Researcher: The binder covers a mostly helical surface, a hydrophobic patch edged by charged and polar residues, on the putative D-alanine-poly(phosphoribitol) ligase subunit 2 from Nitrospirota.

The target sequence, possibly one domain of the protein, is: MRTAQETALAKHITEWVKRGRSTNGVDVPDFSEDTDLIAAGILDSRGFIEMMLEVEQQTGNRIDLNDIDPSEFTTIKGLCRCAMSQASPC

The starting nanobody is: QVQLVESGGGLVQAGGSLRLSCAVSGRIFDDDSVGWFRQAPGKEREFVATIGWSDGSTLYADSVKGRFTISRDTAKNMVFLQMNSLKIEDTALYYCAVIGSSIVELLLRAKFYDYWGQGTQVTVSS

A model of the two together, with the target as the first chain:
Amino acid sequence: MRTAQETALAKHITEWVKRGRSTNGVDVPDFSEDTDLIAAGILDSRGFIEMMLEVEQQTGNRIDLNDIDPSEFTTIKGLCRCAMSQASPC
Amino acid sequence: QVQLVESGGGLVQAGGSLRLSCAVSGRIFDDDSVGWFRQAPGKEREFVATIGWSDGSTLYADSVKGRFTISRDTAKNMVFLQMNSLKIEDTALYYCAVIGSSIVELLLRAKFYDYWGQGTQVTVSS
Repeated sequence: MRTAQETALAKHITEWVKRGRSTNGVDVPDFSEDTDLIAAGILDSRGFIEMMLEVEQQTGNRIDLNDIDPSEFTTIKGLCRCAMSQASPC
Repeated sequence: QVQLVESGGGLVQAGGSLRLSCAVSGRIFDDDSVGWFRQAPGKEREFVATIGWSDGSTLYADSVKGRFTISRDTAKNMVFLQMNSLKIEDTALYYCAVIGSSIVELLLRAKFYDYWGQGTQVTVSS
């Protein structure tokens, strides 16, 4: 079960991604915290890095991508869960 | 927007050599990397090698280390893959691709490469 902090972070990051894309004048597919943002073409590699850095800034934690299935951290839900975990890597 | 065009593929006997070229057009940033992937029929794209655009740092798949060399010419916007000691298992469609990162964990994964060429076929015969 997700913590209130994790849920609030995911909401913040979802709105952060939406703000960064909504001003560019191109129709953007709807997405949720479960959407694979890379596979869906919502973010490119630079956009993903910017999102990862925003999550790190909001949590004060570093995200370790070693040995993690990319499908788990290219969603907002998965990335936020990785950033909030202290006991195990994602 | 970046466009990539591969060339230099062909038919070669095992033990032979080929040199692939990748012409890059459009904007490429200092912290971008350019890589080669390959895909044999019925298999997923496999990382081969990558080179950092500005710093020239290289990374190779274990299966090609010592046999393949990646290089770039930033003045001509070209990336090259020198393939020596070719084996039958090197047969594949070879793709050039660009990623906006130098982070090693992303460089190995085709999912994160933003722009791709159409590929050039390499066929190694016995």

How do they meet?

Modeller: Every structure and outcome here is computed rather than measured. Numbering is sequential along each chain, not an antibody scheme. The binder's CDR1 faces target R46, while CDR3 covers target I38, F48, I49 and P70 and reaches S45.

Researcher: The first candidate combines F29Y and I103R. Binder F29 rests on target R46, and I103 on target I49. What happens?

Modeller: The pair is predicted to be harmless but no better, so the start remains the incumbent. Y29 only grazes R46. R103 keeps I49, bonds to the target's I63 backbone and forms a salt bridge with E56, perhaps offset by repulsion from nearby target R62.

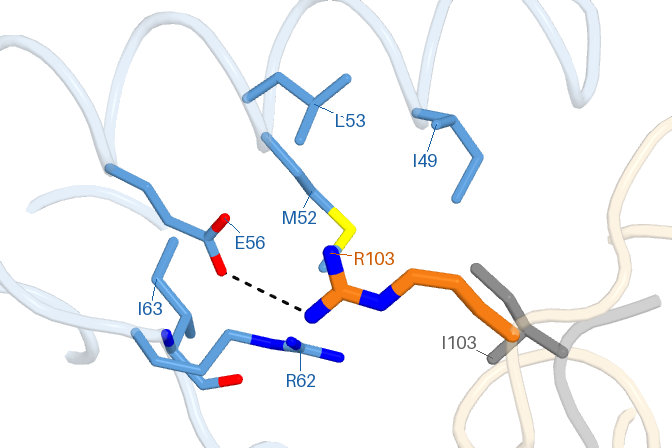
I103R near target I49, E56, R62 and I63, with the old side chain gray, the new one orange and target residues blue. Only one of the repeated predictions is pictured each time, with dashes for its possible hydrogen bonds; only those that persist from model to model count as bonds in the text.

Researcher: What about G100R? That glycine's backbone hydrogen-bonds to target S45.

Modeller: The predicted effect is strongly negative. The binder cannot be placed reliably, so new contacts are unknown; there may be no room for a long side chain.

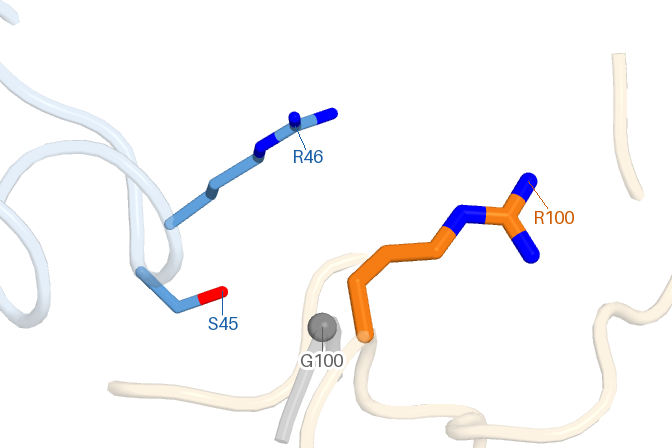
G100R beside target S45 and R46.

Researcher: And F29Y alone, changing the ring against target R46?

Modeller: It is level with the incumbent by the score. Tyrosine makes less contact with R46, suggesting that close packing there matters little.

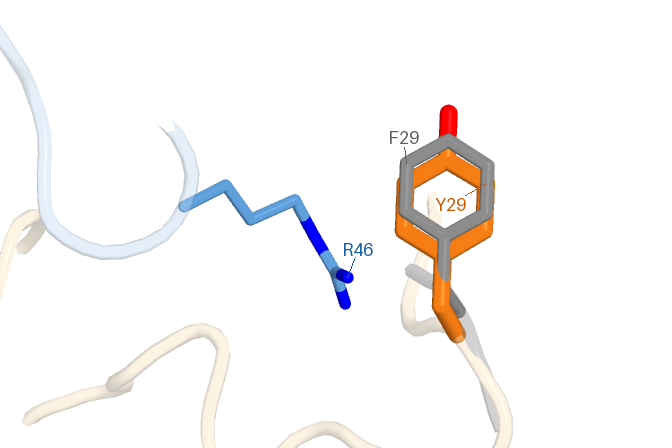
F29Y beside target R46.

Researcher: R109K comes with D114G. Binder R109 touches target P70 and bonds to the I68 backbone; D114, near target D44, bonds to the side chain and backbone of S45.

Modeller: Together they are predicted to impair binding severely, leaving no dependable pose. Glycine cannot supply aspartate's side-chain hydrogen bonds, a plausible cause, but neither substitution is isolated.

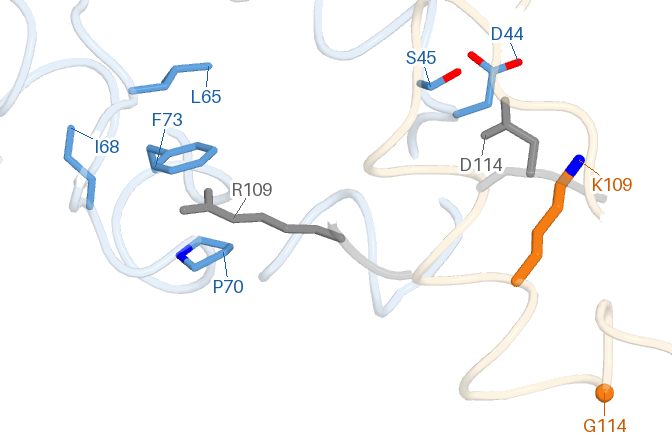
D114G and R109K laid onto the earlier pose, with target D44, S45, I68 and P70.

Researcher: How does I103F fare, replacing the isoleucine against target I49?

Modeller: The predicted effect is neutral, and it is not kept. The ring reaches target M52 as well as I49, but the added contact brings no evident advantage here.

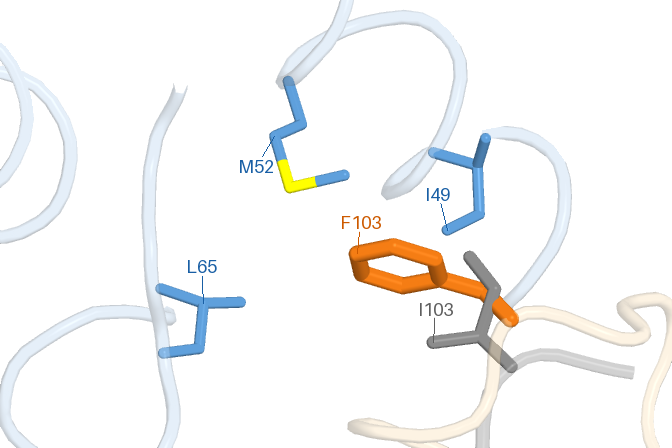
I103F with target I49, M52 and L65.

Researcher: And G100H, at the glycine bonded to target S45?

Modeller: It is predicted to be harmful, and the binder's placement is uncertain. Histidine and arginine both add bulk, so crowding or lost backbone flexibility could explain both results.

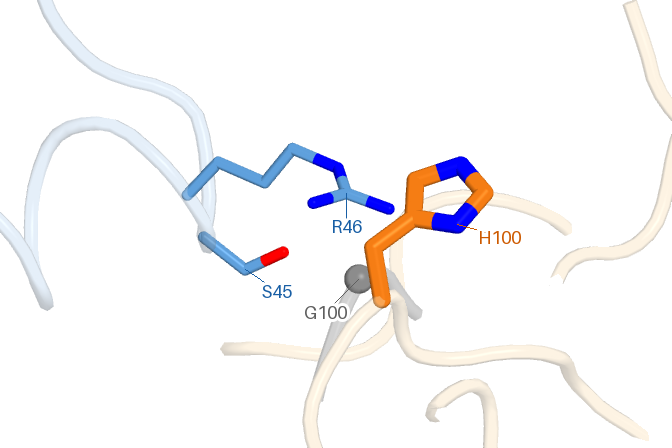
G100H beside target S45 and R46.

Researcher: Next are D31Q, K111S and D114Q. Binder D31 pairs with target R46, and D114 bonds to S45. Binder K111 pairs with target D36, touches I38 and bonds to T74.

Modeller: This candidate is far inferior by the score, with no trustworthy pose. Removing charges that form salt bridges probably hurts, though the blame cannot be divided.

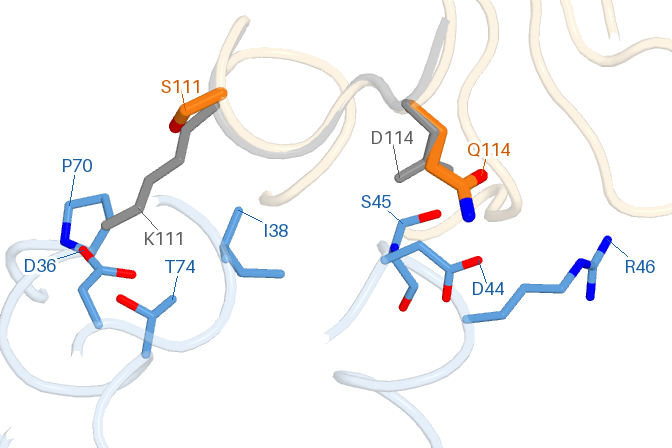
K111S and D114Q laid onto the earlier pose, with target D36, I38, S45 and T74.

Researcher: What of R109N, replacing the arginine that meets target I68 and P70?

Modeller: It is predicted to improve binding and gives the new incumbent. N109 hydrogen-bonds to target D69 and S71. Binder E105 and L106 gain contact with P70, and K111 with the S71 backbone, although F112 leaves target F73. The shorter residue may let the loop settle differently.

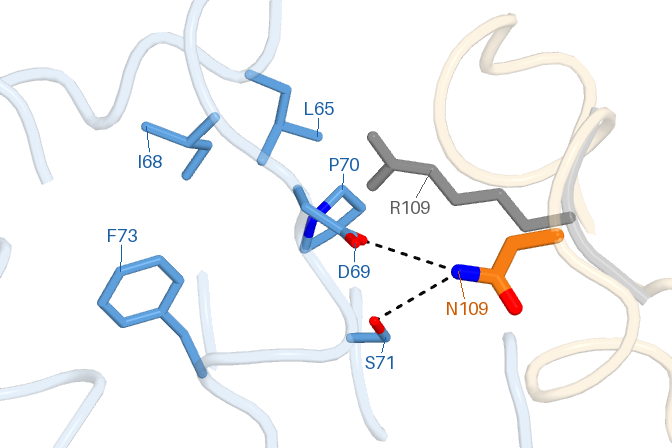
R109N with target I68, D69, P70 and S71.

Researcher: Now S101G, E105R and N109Y. Binder S101 grazes target I49, E105 lies against L65, N66 and P70, and N109 bonds to D69 and S71.

Modeller: The score is about unchanged, so the incumbent stays. G101 makes only glancing contact. R105 reaches target E56 and the I63 backbone but approaches positive R62. Y109 bonds to the target's L65 backbone and covers P70 and F73. Gains and losses may cancel.

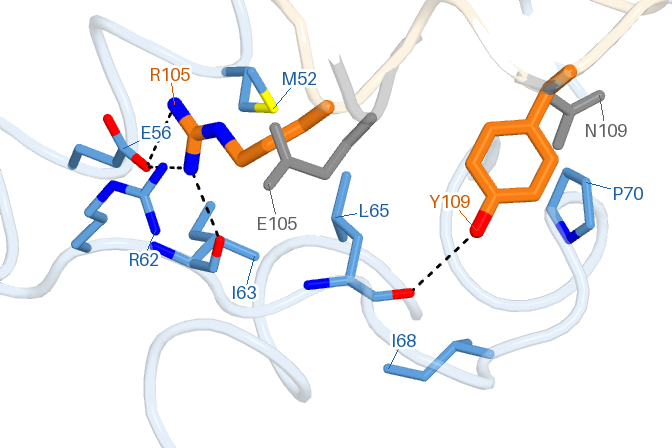
E105R and N109Y, the old binder laid onto the new pose, with target E56, R62, L65 and P70.

Researcher: What does I103F do alongside N109? The isoleucine still contacts target I49.

Modeller: Here the predicted effect is negative. The ring again adds M52, but binder D114 loses packing against target D44 and S45. The ring's value seems to depend on the rest of the loop.

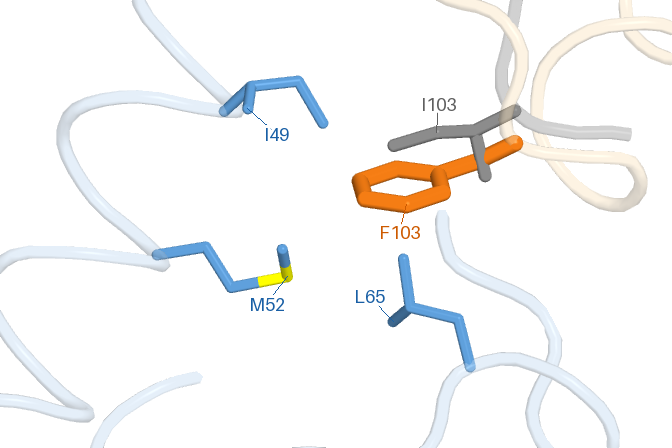
I103F near target I49, M52 and L65.

Researcher: Consider F29K, G100E and E105D. Binder F29 now only brushes target R46, G100 bonds to S45, and E105 meets L65, N66 and P70.

Modeller: They are predicted to be very harmful, and no reliable arrangement emerges. G100E is a suspect, given the other replacements of that glycine, but it is not isolated.

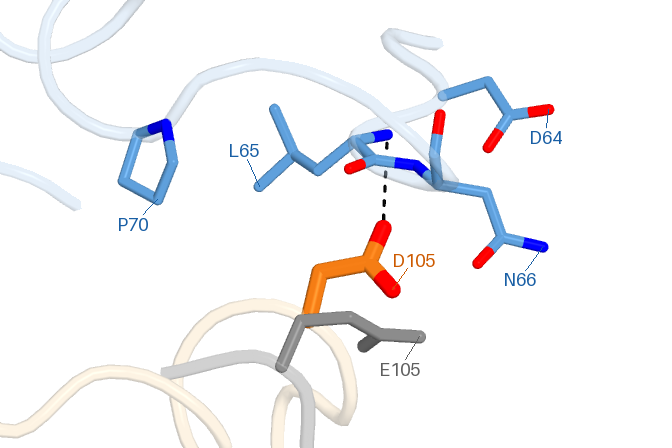
E105D with target D64, L65, N66 and P70.

Researcher: And S101T with E105Q? The serine skims target I49; the glutamate rests on L65, N66 and P70.

Modeller: The pair is predicted to be helpful, and both are carried forward. T101 has no steady contact, while Q105 keeps L65 and hydrogen-bonds to N66. A neutral amide may suit this loop, near acidic target D64, though either substitution could be responsible.

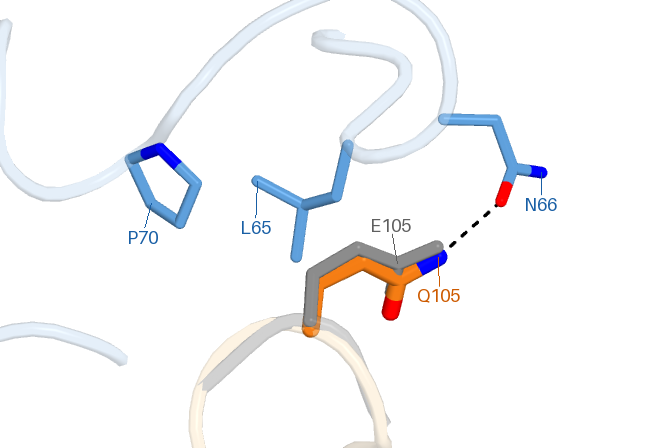
E105Q with target L65, N66 and P70.

Researcher: F29R, D31T and D32E all face target R46, which F29 brushes and both aspartates hold through salt bridges.

Modeller: The predicted effect is large and negative, with the pose unresolved. Removing one acid, lengthening another and adding a positive charge probably spoils the match to R46.

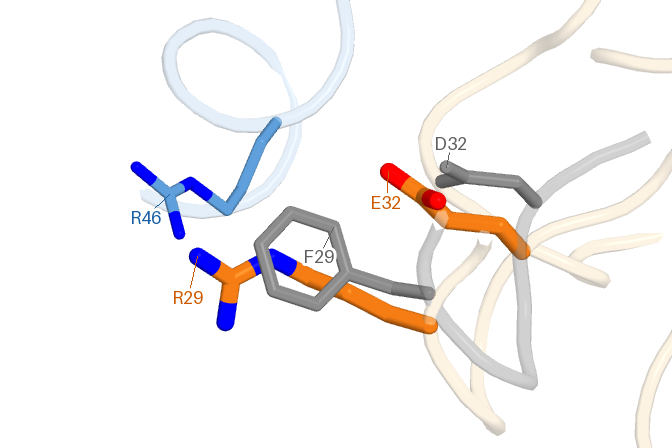
F29R and D32E beside target R46.

Researcher: What about F29Y, I103F and N109Y together? Binder F29 skims target R46, I103 contacts I49, and N109 bonds to S71.

Modeller: This candidate is superior by the score and becomes the incumbent. Y29 still only skims R46, F103 spans I49 and M52, and Y109 lies on target P70. Binder L106 gains target F73 while leaving P70. Broader hydrophobic coverage may help, but each substitution has appeared before without a gain, so none earns separate credit.

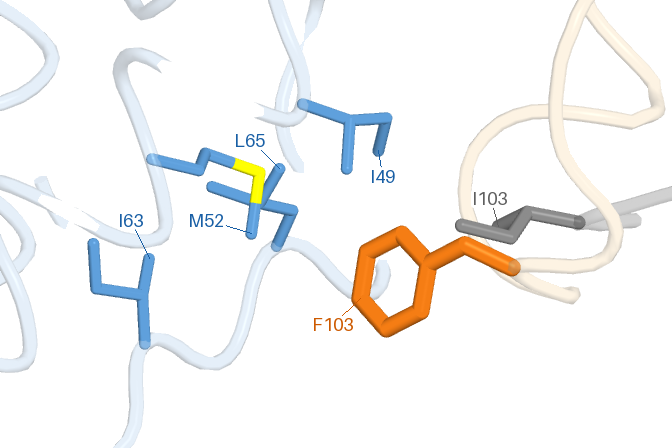
I103F with target I49, M52, I63 and L65.

Researcher: Next come Y29E, Q105K and D114Q. Binder Y29 grazes target R46, Q105 bonds to D64 and the L65 backbone, and D114 bonds to S45.

Modeller: They are predicted to impair binding greatly. E29 has no stable contact, K105 touches target L65 and N66 without those hydrogen bonds, and Q114 loses S45. The missing polar bonds are a likely cause.

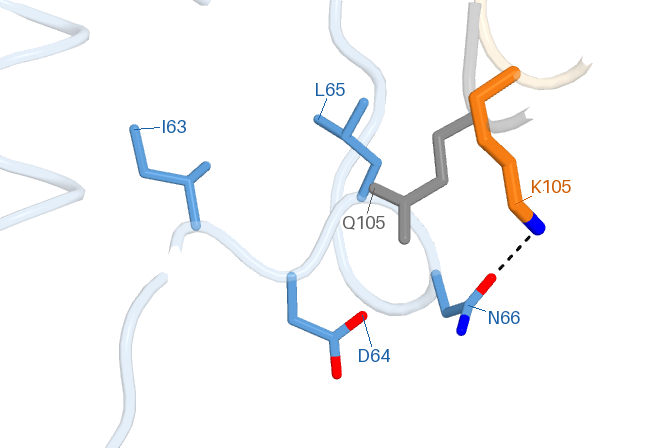
Q105K with target I63, D64, L65 and N66.

Researcher: And Y29D, Q105R and D114R, replacing the same residues at target R46, D64, L65 and S45?

Modeller: By the score, this candidate is far inferior. R105 pairs with target E56 but sits near R62, D29 lacks steady contact, and R114 only grazes D44. Binder D31 loses R46, and I99 and G100 lose S45. Disruption around S45 plausibly outweighs the new salt bridge.

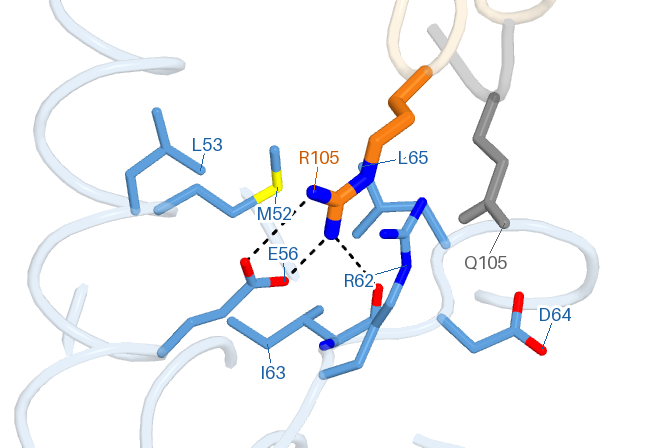
Q105R with target E56, R62, I63 and D64.

Researcher: Which design is best overall?

Modeller: The one carrying F29Y, S101T, I103F, E105Q and R109Y. It is far superior to the start by the score, with a confidently predicted interface.

Its sequence is: QVQLVESGGGLVQAGGSLRLSCAVSGRIYDDDSVGWFRQAPGKEREFVATIGWSDGSTLYADSVKGRFTISRDTAKNMVFLQMNSLKIEDTALYYCAVIGTSFVQLLLYAKFYDYWGQGTQVTVSS

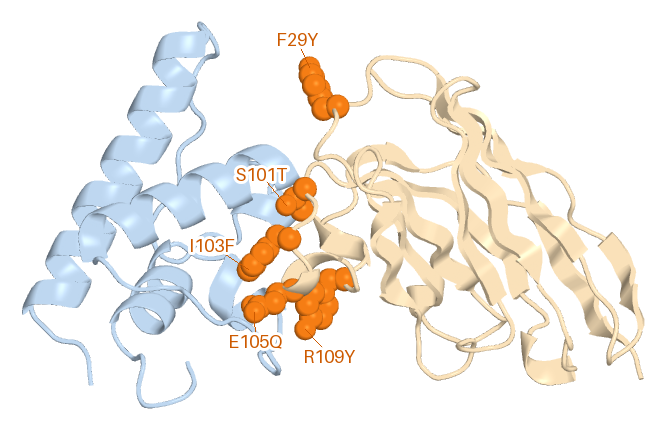
The whole final complex, target pale blue and binder pale orange, with side chains that differ from the start as orange spheres.

Researcher: What does this target want from a binder?

Modeller: The predictions favor a hydrophobic center, with binder L106 and F112 covering target I38, F48, I49 and F73, although neither is varied here. Around it they favor polar anchors: D31 and D32 at target R46, K111 at target D36 and T74, and G100 and D114 at target S45. Neutral Q105, introduced with T101, appears to suit the target's D64 to N66 loop. Aromatic residues at 103 and 109 fit in the final combination, while asparagine at 109 helps on its own.

They disfavor bulk at 100, and every combination that removes D31 or D114 fares much worse. Reaching target E56 with an arginine, close to R62, brings no predicted gain in any candidate that does so.